The target is a regulatory protein from Gammaproteobacteria.

Target sequence: MLDPADFPNAIAFAFEAVGGIGAAAKVCDRSYQALNKWRQAACLPRTDYTGETQYAVLLATEAKHKGNGFEPTWLLSASSPHRVAA

Starting binder: QSPREDLAMVDKIEDILITKGKGMSAKEIISLLEIYKEIVKRRPHYVHSLLDIISHVAEENPKFKKDLEKLKKKFKEDLADIIAAQ

Here is the predicted structure of the unmutated complex.
């Protein structure tokens, strides 16, 4: 069972919840390099927070299929660049 | 080895391989992958992530592709029980 507290950040957790950065890249239709940038920055692209893209939704949907579900809103709030409770 | 330490090491190994893999020797790449394999023995849910990152690195480093595909085959044999259980 995956525990978010064991990961360096919420993005790292989300990637393992879907089965790894490779699976996450496939789900989001983006490169390993792009997803690794999100993980190292501990946040999604700005477009996900504006709603222009739905990477948090895509990741949450796949994580649920894998039995490691989380809410997309949880990921957005836990990974927000301006989150209050770090 | 705590789960947090293993997970942080996976993150670091993947970051190195994704961002710096093209500038590394085959020996350096294989060294990191052997460390990752030992983590998989403790954390079996990483097995497909390991196999996926080997394929990614092989694609990014054509001159080492045959060596890395051979390593992937050996790892599949060494981790066969884990793969069957996941």
């Amino acid at each position: 069972m995956l525990d978010p507290a064991d990961f360096p950040n919420a993005i790292a957790f989300a990637f393992e919840a879907v089965g790894g950065i490779g699976a996450a890249a496939k789900v989001c239709d983006r490169s390993y390099q792009a997803l690794n940038k999100w993980r190292q920055a501990a946040c999604l692209p700005r477009t996900d927070y504006t709603g222009e893209t739905q990477y948090a939704v895509l990741l949450a949907t796949e994580a649920k299929h894998k039995g490691n579900g989380f809410e997309p809103t949880w990921l957005l709030s836990a990974s927000s660049p301006h989150r209050v409770a770090a | 080895q705590s789960p947090r330490e293993d997970l942080a090491m996976v993150d670091k190994i993947e970051d190195i391989l994704i961002t710096k893999g093209k500038g590394m020797s085959a020996k350096e790449i294989i060294s990191l992958l052997e460390i990752y394999k030992e983590i998989v023995k403790r954390r079996p849910h990483y097995v497909h992530s390991l196999l996926d990152i080997i394929s990614h690195v092989a694609e990014e480093n054509p001159k080492f592709k045959k060596d890395l595909e051979k390593l992937k085959k050996k790892f599949k044999e060494d981790l066969a029980d884990i793969i069957a259980a996941q």

All structures and binding changes described here are computed predictions, not measurements.

## Candidate 1: I53T and H56E

I53T and H56E replace two residues on binder helix 3 that both rest against target Y32. Predicted binding is sharply reduced, and the starting binder remains the parent sequence.

The candidate has no reliable placement on the target, so its new contacts are unknown. A small polar threonine and a charged glutamate probably make a poorer surface for an aromatic ring, though neither swap can be blamed individually.

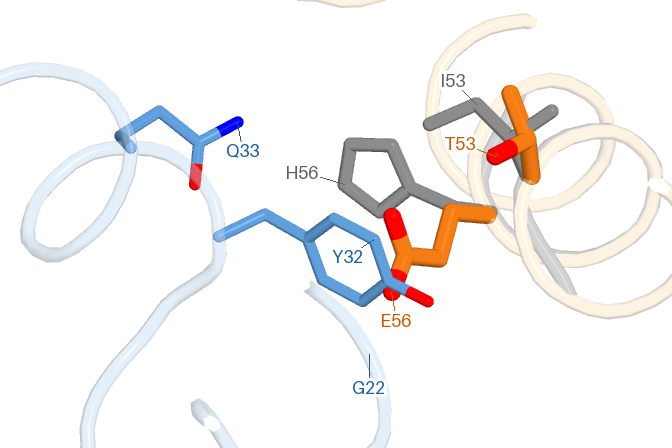
I53T and H56E overlaid on the parent's pose near target G22, Y32 and Q33, with old side chains gray, new ones orange and target residues blue. The close-ups each come from a single predicted structure, whose polar contacts are dashed; the text counts only contacts that most of the models share.

## Candidate 2: D15G and Y46H

D15G removes a helix 1 side chain that hydrogen-bonds to target N36 and lies against Q40. Y46H changes a helix 3 ring that contacts target E16. The pair is predicted to impair binding severely and is dropped.

H46 keeps the contact with target E16 and adds a hydrogen bond, but G15 hardly reaches target N36, and binder D11 loses its hydrogen bond to target Q40. Glycine may cost both polar contacts and helix stability, although the histidine could also contribute.

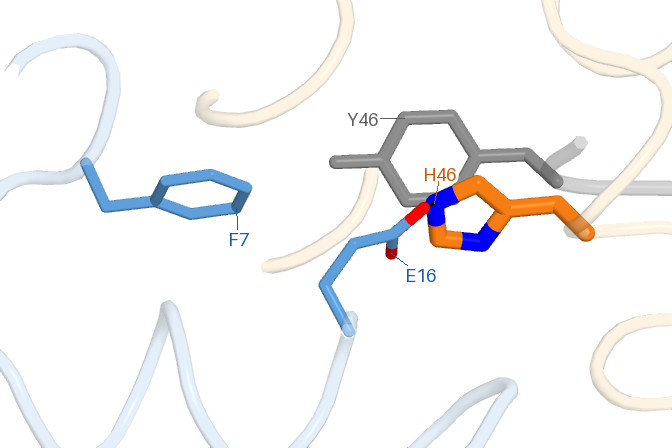
Y46H beside target F7 and E16.

## Candidate 3: D15T and D52L

D15T alters the binder's partner for target N36 and Q40, while D52L replaces a helix 3 aspartate that only grazes target A23 and Y32. These swaps are predicted to destabilize the complex greatly, so the parent sequence stands.

No dependable binding arrangement emerges. Threonine branches close to the backbone and may suit this helical position poorly, but its effect cannot be separated from the leucine's.

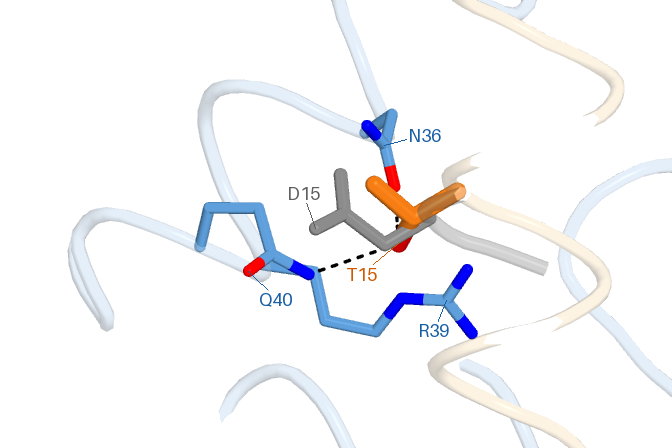
D15T with target N36, R39 and Q40.

## Candidate 4: I18V

I18V trims one carbon from a helix 1 residue nestled against target Y32, Q33 and N36. Predicted binding is much reduced, and isoleucine stays.

V18 still touches the same residues, so the contacts alone don't explain the size of the loss. Possibly the extra carbon is needed to fill this spot snugly.

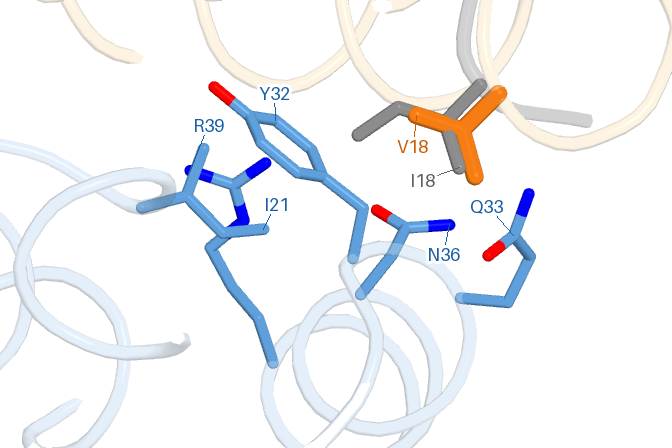
I18V among target I21, Y32, Q33, N36 and R39.

## Candidate 5: D15N and H45K

D15N neutralizes the binder aspartate facing target N36 and Q40, and H45K replaces a helix 3 histidine lying on target L2. Together they are predicted to impair binding, and neither is carried forward.

N15 preserves the aspartate's hydrogen bond and packing, whereas K45 only brushes target M1 and L2. That casts suspicion on the lysine, whose flexible, charged chain may cover a leucine less well than a ring does.

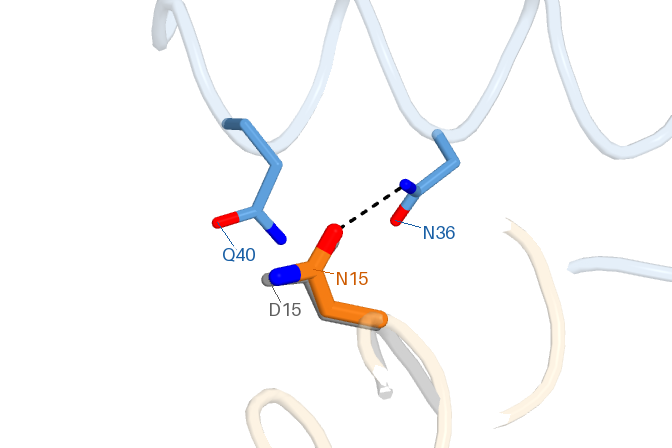
D15N facing target N36 and Q40.

## Candidate 6: D15L

D15L puts a hydrophobic side chain where the binder's aspartate bonds to target N36 and contacts Q40. The result is a large reduction in predicted binding, and the swap is discarded.

The binder can no longer be placed with confidence. Leucine resembles aspartate in shape, but its side chain cannot hydrogen-bond, which suggests that these target amides need a polar partner.

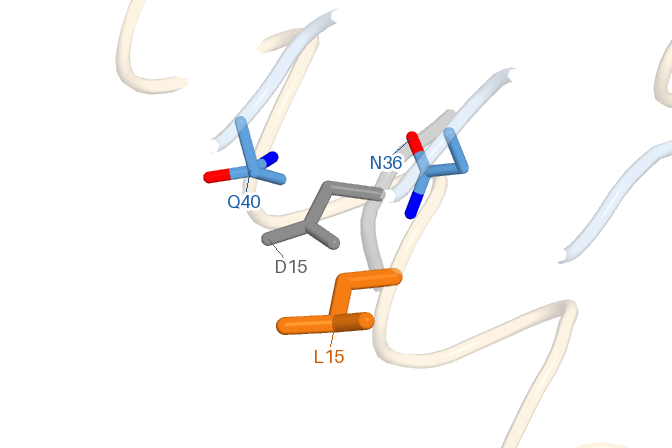
D15L next to target N36 and Q40.

## Candidate 7: D11V

D11V replaces a helix 1 aspartate that lies along target R39, forms a salt bridge with it and hydrogen-bonds to target Q40. Predicted binding is improved, and V11 enters the parent sequence.

Valine keeps the packing against target R39 without either polar interaction, and binder L7 loses contact with target D6. A plausible explanation is that a nonpolar group suits the hydrocarbon part of arginine and avoids the cost of stripping water from a carboxylate. A salt bridge does not always repay that cost.

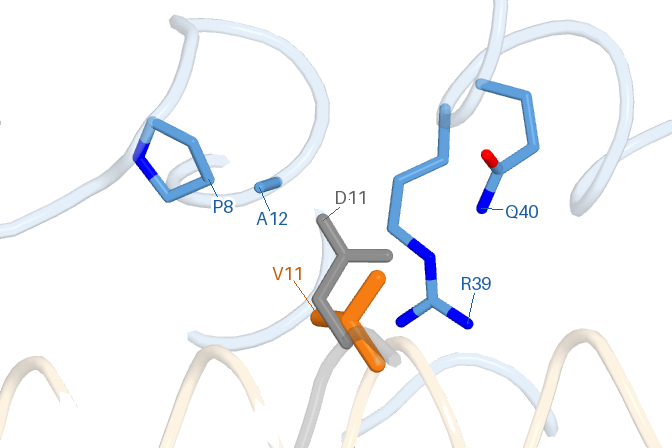
D11V with target P8, A12, R39 and Q40.

## Candidate 8: Y46F and I53F

On helix 3, Y46F removes the hydroxyl from the ring touching target E16, and I53F enlarges a residue touching target Y32. The combination is predicted to stabilize the complex, and both swaps are kept.

F46 now reaches target L2 and F7 as well as E16, while F53 spans target I21 and Y32. Binder S49 gains a hydrogen bond to target E16 and binder L7 regains target D6, though a backbone hydrogen bond between binder D52 and target Y32 disappears. Broader hydrophobic coverage probably explains the gain, with each swap's share unresolved.

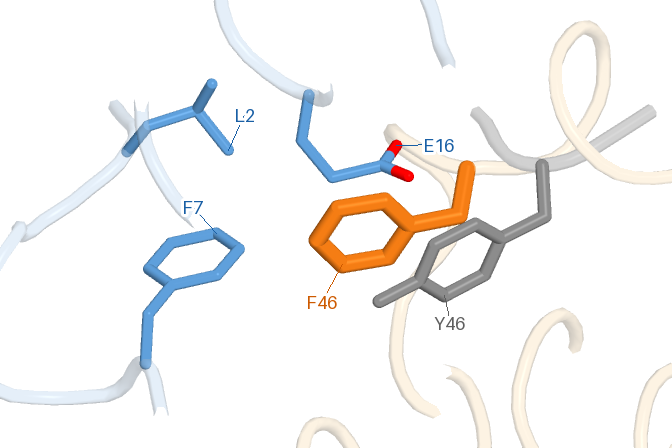
Y46F near target L2, F7 and E16.

## Candidate 9: D15R

D15R lengthens the binder side chain that meets target N36 and Q40 and reverses its charge. This is predicted to impair binding, so aspartate is retained.

R15 still leans on target Q40 but makes no hydrogen bond to N36, and binder F46 slips off target F7. Arginine may be too long to position its polar end here, and it cannot accept a hydrogen bond as aspartate can.

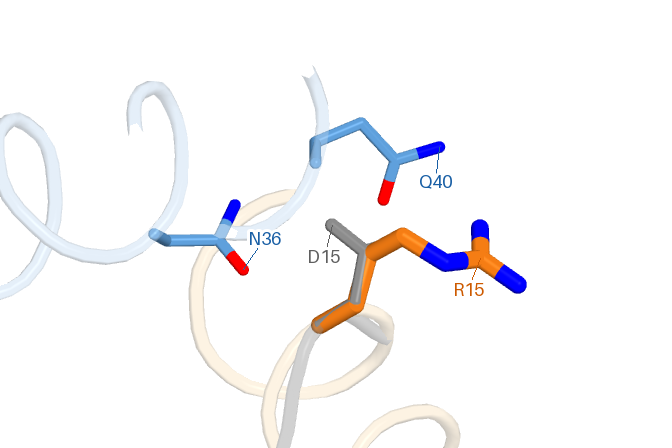
D15R alongside target N36 and Q40.

## Candidate 10: A8V

A8V adds bulk to a helix 1 residue that just skims target P8. Predicted binding is essentially unchanged, and the parent sequence keeps alanine.

V8 does settle against the proline, and binder R4 gains a hydrogen bond to the backbone of target F7. Perhaps these additions are worth little, or valine's weaker preference for helices offsets them.

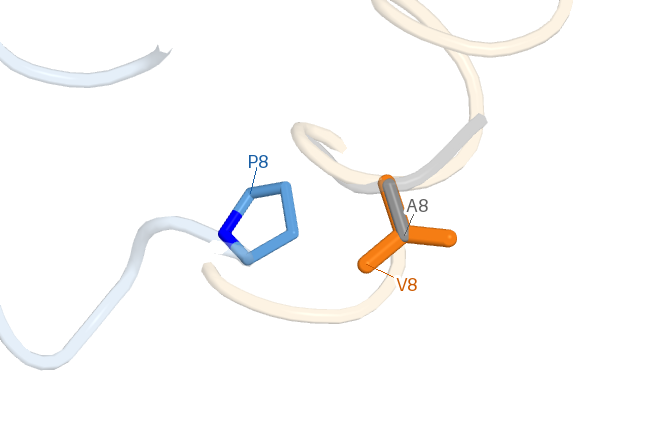
A8V beside target P8.

## Candidate 11: L7F

L7F introduces a ring on helix 1, where leucine contacts target D6 and F7. The swap leaves predicted binding about the same and is not adopted.

The binder's new phenylalanine has the same target neighbors as the leucine. The larger side chain apparently finds no further useful surface to cover.

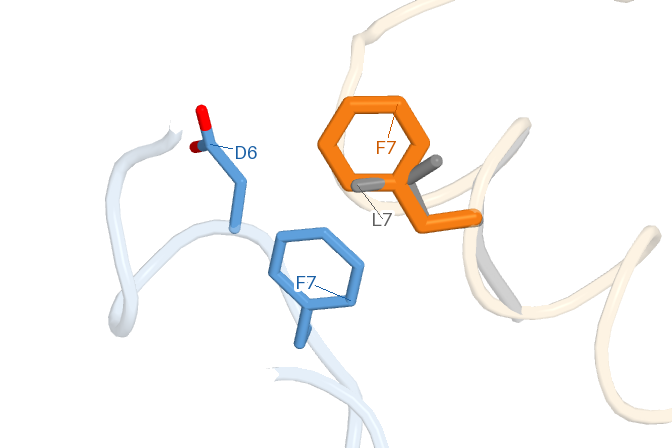
Binder L7F with target D6 and F7.

## Candidate 12: H45W

H45W enlarges the helix 3 ring that sits on target L2. No appreciable change in binding is predicted, and histidine remains.

W45 covers target M1 as well as L2. Chain ends are often mobile, so extra contact with the target's first residue may offer little.

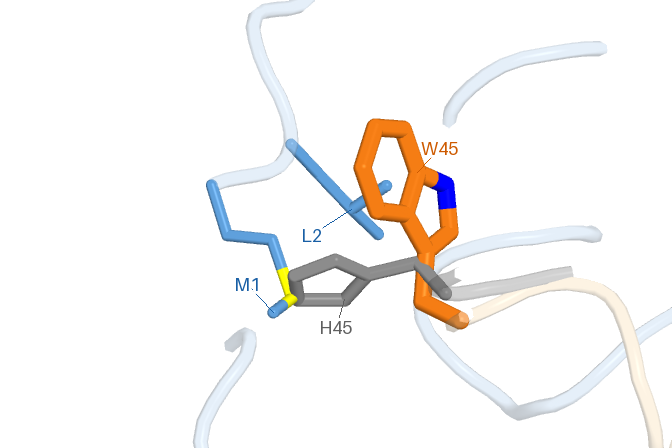
H45W near target M1 and L2.

## Candidate 13: D15N

D15N, now on its own, turns the binder carboxylate that meets target N36 and Q40 into an amide. Predicted binding is effectively unchanged, and the parent sequence stays as it is.

N15 keeps both the hydrogen bond to target N36 and the contact with Q40, suggesting that hydrogen bonding matters more here than charge. This also points to H45K as the likelier liability in candidate 5, although that candidate had a different parent.

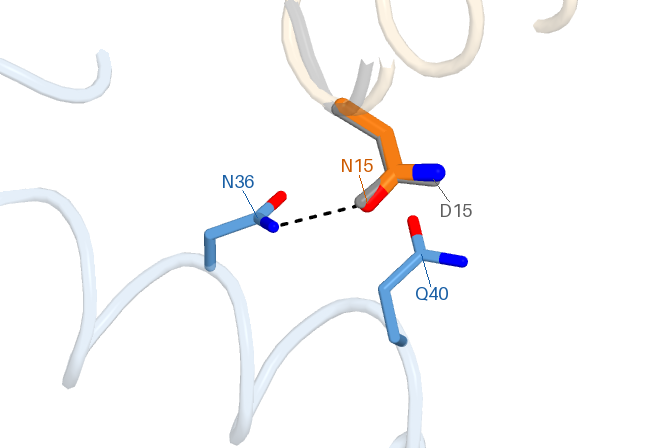
D15N with target N36 and Q40.

## Candidate 14: D52E

D52E extends a helix 3 side chain that makes only glancing contact with target Y32. The complex is predicted to be about as stable as before, so the swap is left out.

E52 reaches target G22 and forms a salt bridge with target K26. Competition from water and the cost of ordering two flexible side chains may cancel the attraction.

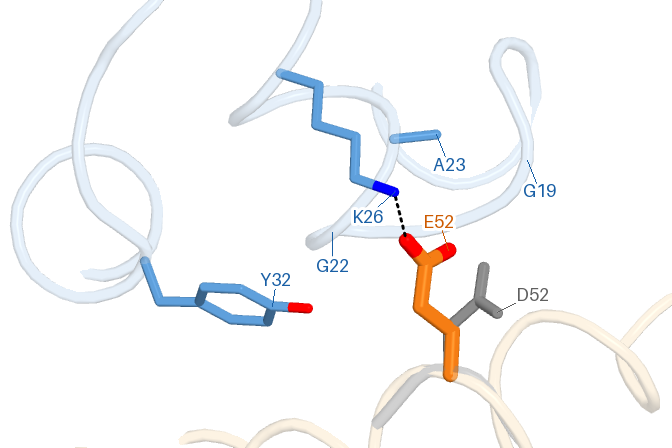
D52E among target G19, G22, A23, K26 and Y32.

## Candidate 15: L7F and D52M

L7F changes the binder leucine lying on target D6 and F7, and D52M replaces the aspartate at the fringe of target Y32. With both present, predicted binding is roughly unchanged, and neither is retained.

The phenylalanine keeps the leucine's partners, while M52 rests on target G22. As with glutamate, reaching that glycine seems to bring little benefit.

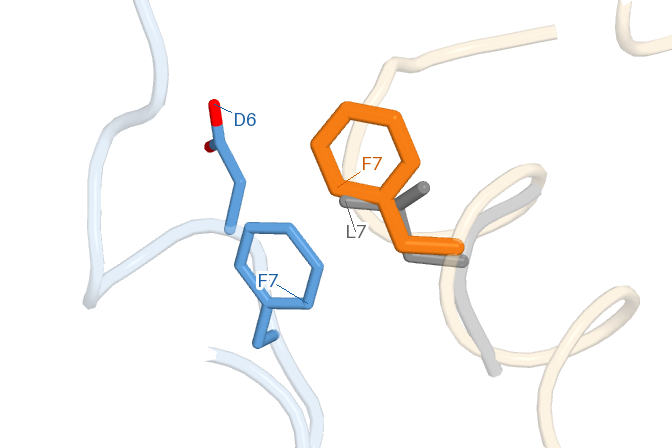
Binder L7F beside target D6 and F7.

## Candidate 16: L7A

L7A cuts the helix 1 leucine touching target D6 and F7 back to a methyl group. It is predicted to improve binding, and A7 joins the parent sequence.

Alanine still contacts target F7, and several neighbors adjust. Binder A8 takes over from V11 against target P8, and binder H45 gains contact with target F7 and a hydrogen bond to E16. Binder E14 also no longer sits close to the like-charged target E16. The smaller residue probably lets the helices settle into a better overall fit.

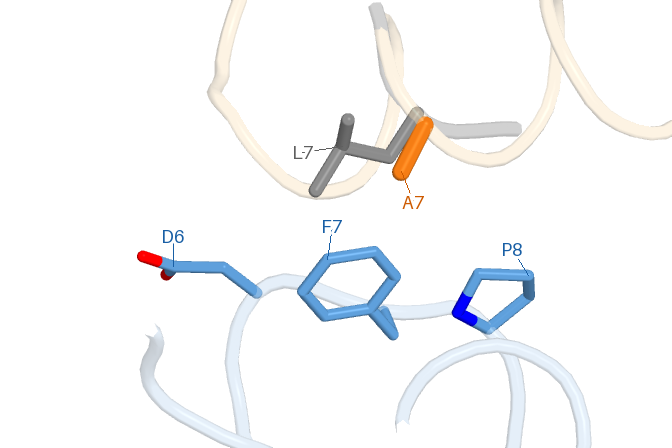
L7A with target D6, F7 and P8.

## Candidate 17: D15E

D15E adds a carbon to the binder side chain that bonds to target N36 and rests on Q40. Predicted binding holds about level, and aspartate stays.

E15 hydrogen-bonds to target Q40 instead of N36. Either amide appears to be an adequate partner, which fits the tolerance for asparagine and the losses with leucine and arginine.

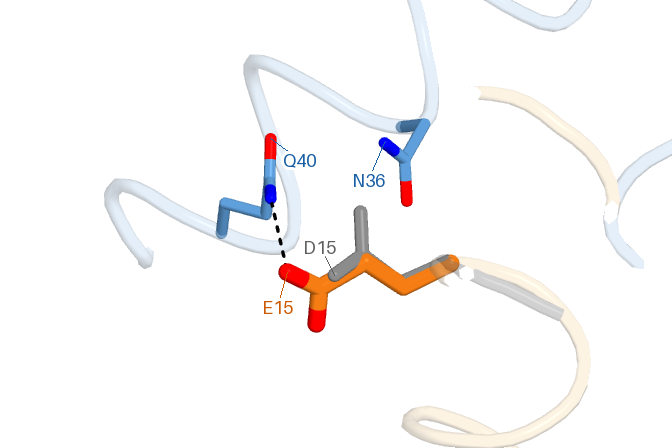
D15E facing target N36 and Q40.

## Candidate 18: F46Y

F46Y restores the hydroxyl to the helix 3 ring now contacting target F7 and E16. Binding is predicted to be largely unchanged, and the parent sequence keeps phenylalanine.

Y46 holds on to target E16 but not F7. Binder A8 and H45 lose their contacts with target P8 and F7, respectively, and binder D52 loses a hydrogen bond to target Y32, all at little apparent cost. This hints that I53F mattered more in candidate 8, though it was never tested alone.

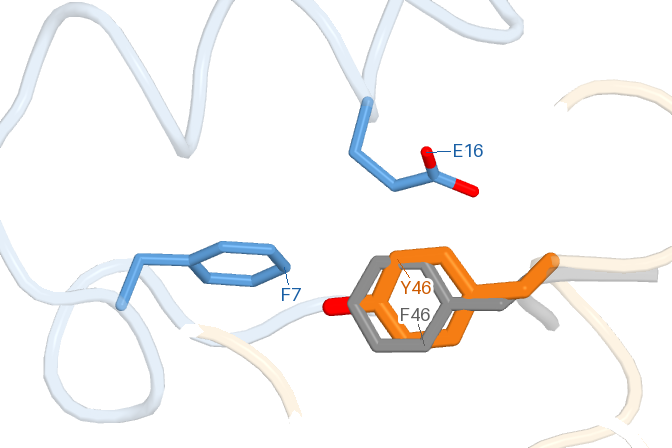
F46Y next to target F7 and E16.

## Candidate 19: D15N and H56F

D15N removes the binder's charge opposite target N36 and Q40, while H56F replaces the helix 3 histidine lying against target Y32. Predicted binding is practically unchanged, and the pair is not taken up.

N15 maintains the aspartate's contacts and F56 stays against target Y32, although binder D52 loses its hydrogen bond to that tyrosine. Position 56 seems to accept either ring.

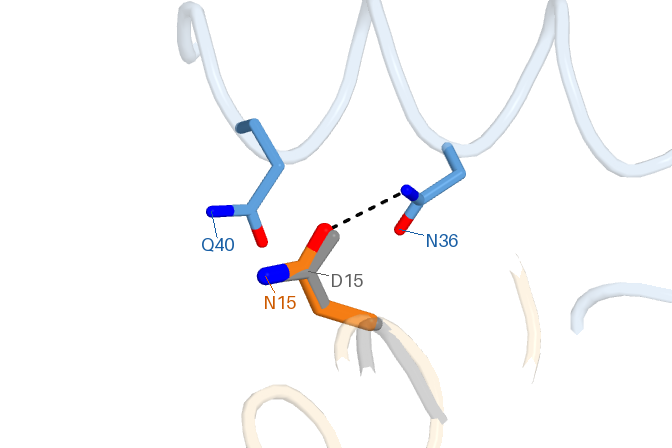
D15N near target N36 and Q40.

## What this target wants from a binder

The best design overall is candidate 16: QSPREDAAMVVKIEDILITKGKGMSAKEIISLLEIYKEIVKRRPHFVHSLLDFISHVAEENPKFKKDLEKLKKKFKEDLADIIAAQ

It carries L7A, D11V, Y46F and I53F. Its interface is confidently modelled, and predicted binding is greatly improved over the starting binder.

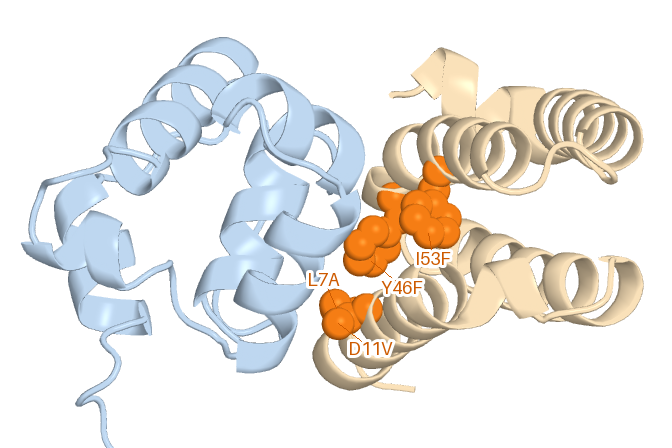
The final complex, with the target pale blue, the binder pale orange and side chains that differ from the start as orange spheres.

On binder helix 1, the predictions favor a small alanine at position 7 against target F7, valine at 11 against target R39, and isoleucine at 18 against target Y32, Q33 and N36. Position 15 does best with a side chain that hydrogen-bonds to target N36 or Q40, and aspartate, asparagine and glutamate all serve. Binder E14 supplies a salt bridge to target R39, though no swap tests its importance.

On helix 3, they favor rings: phenylalanine at 53 over target I21 and Y32, histidine or phenylalanine at 56 beside that tyrosine, phenylalanine or tyrosine at 46 against target E16, and histidine or tryptophan at 45 on target L2. Binder S49, also untested, hydrogen-bonds to target E16 and the backbone of G19.

The predictions argue against shortening binder I18 or placing leucine or arginine at 15. Glycine or threonine at 15, lysine at 45, and threonine at 53 with glutamate at 56 are also suspect, on the weaker evidence of paired swaps. Extra contacts from larger residues at 8, 45 and 52 bring no clear predicted gain, so the favored binder is one that fits closely around target F7, Y32 and R39 while keeping a polar partner for N36 or Q40.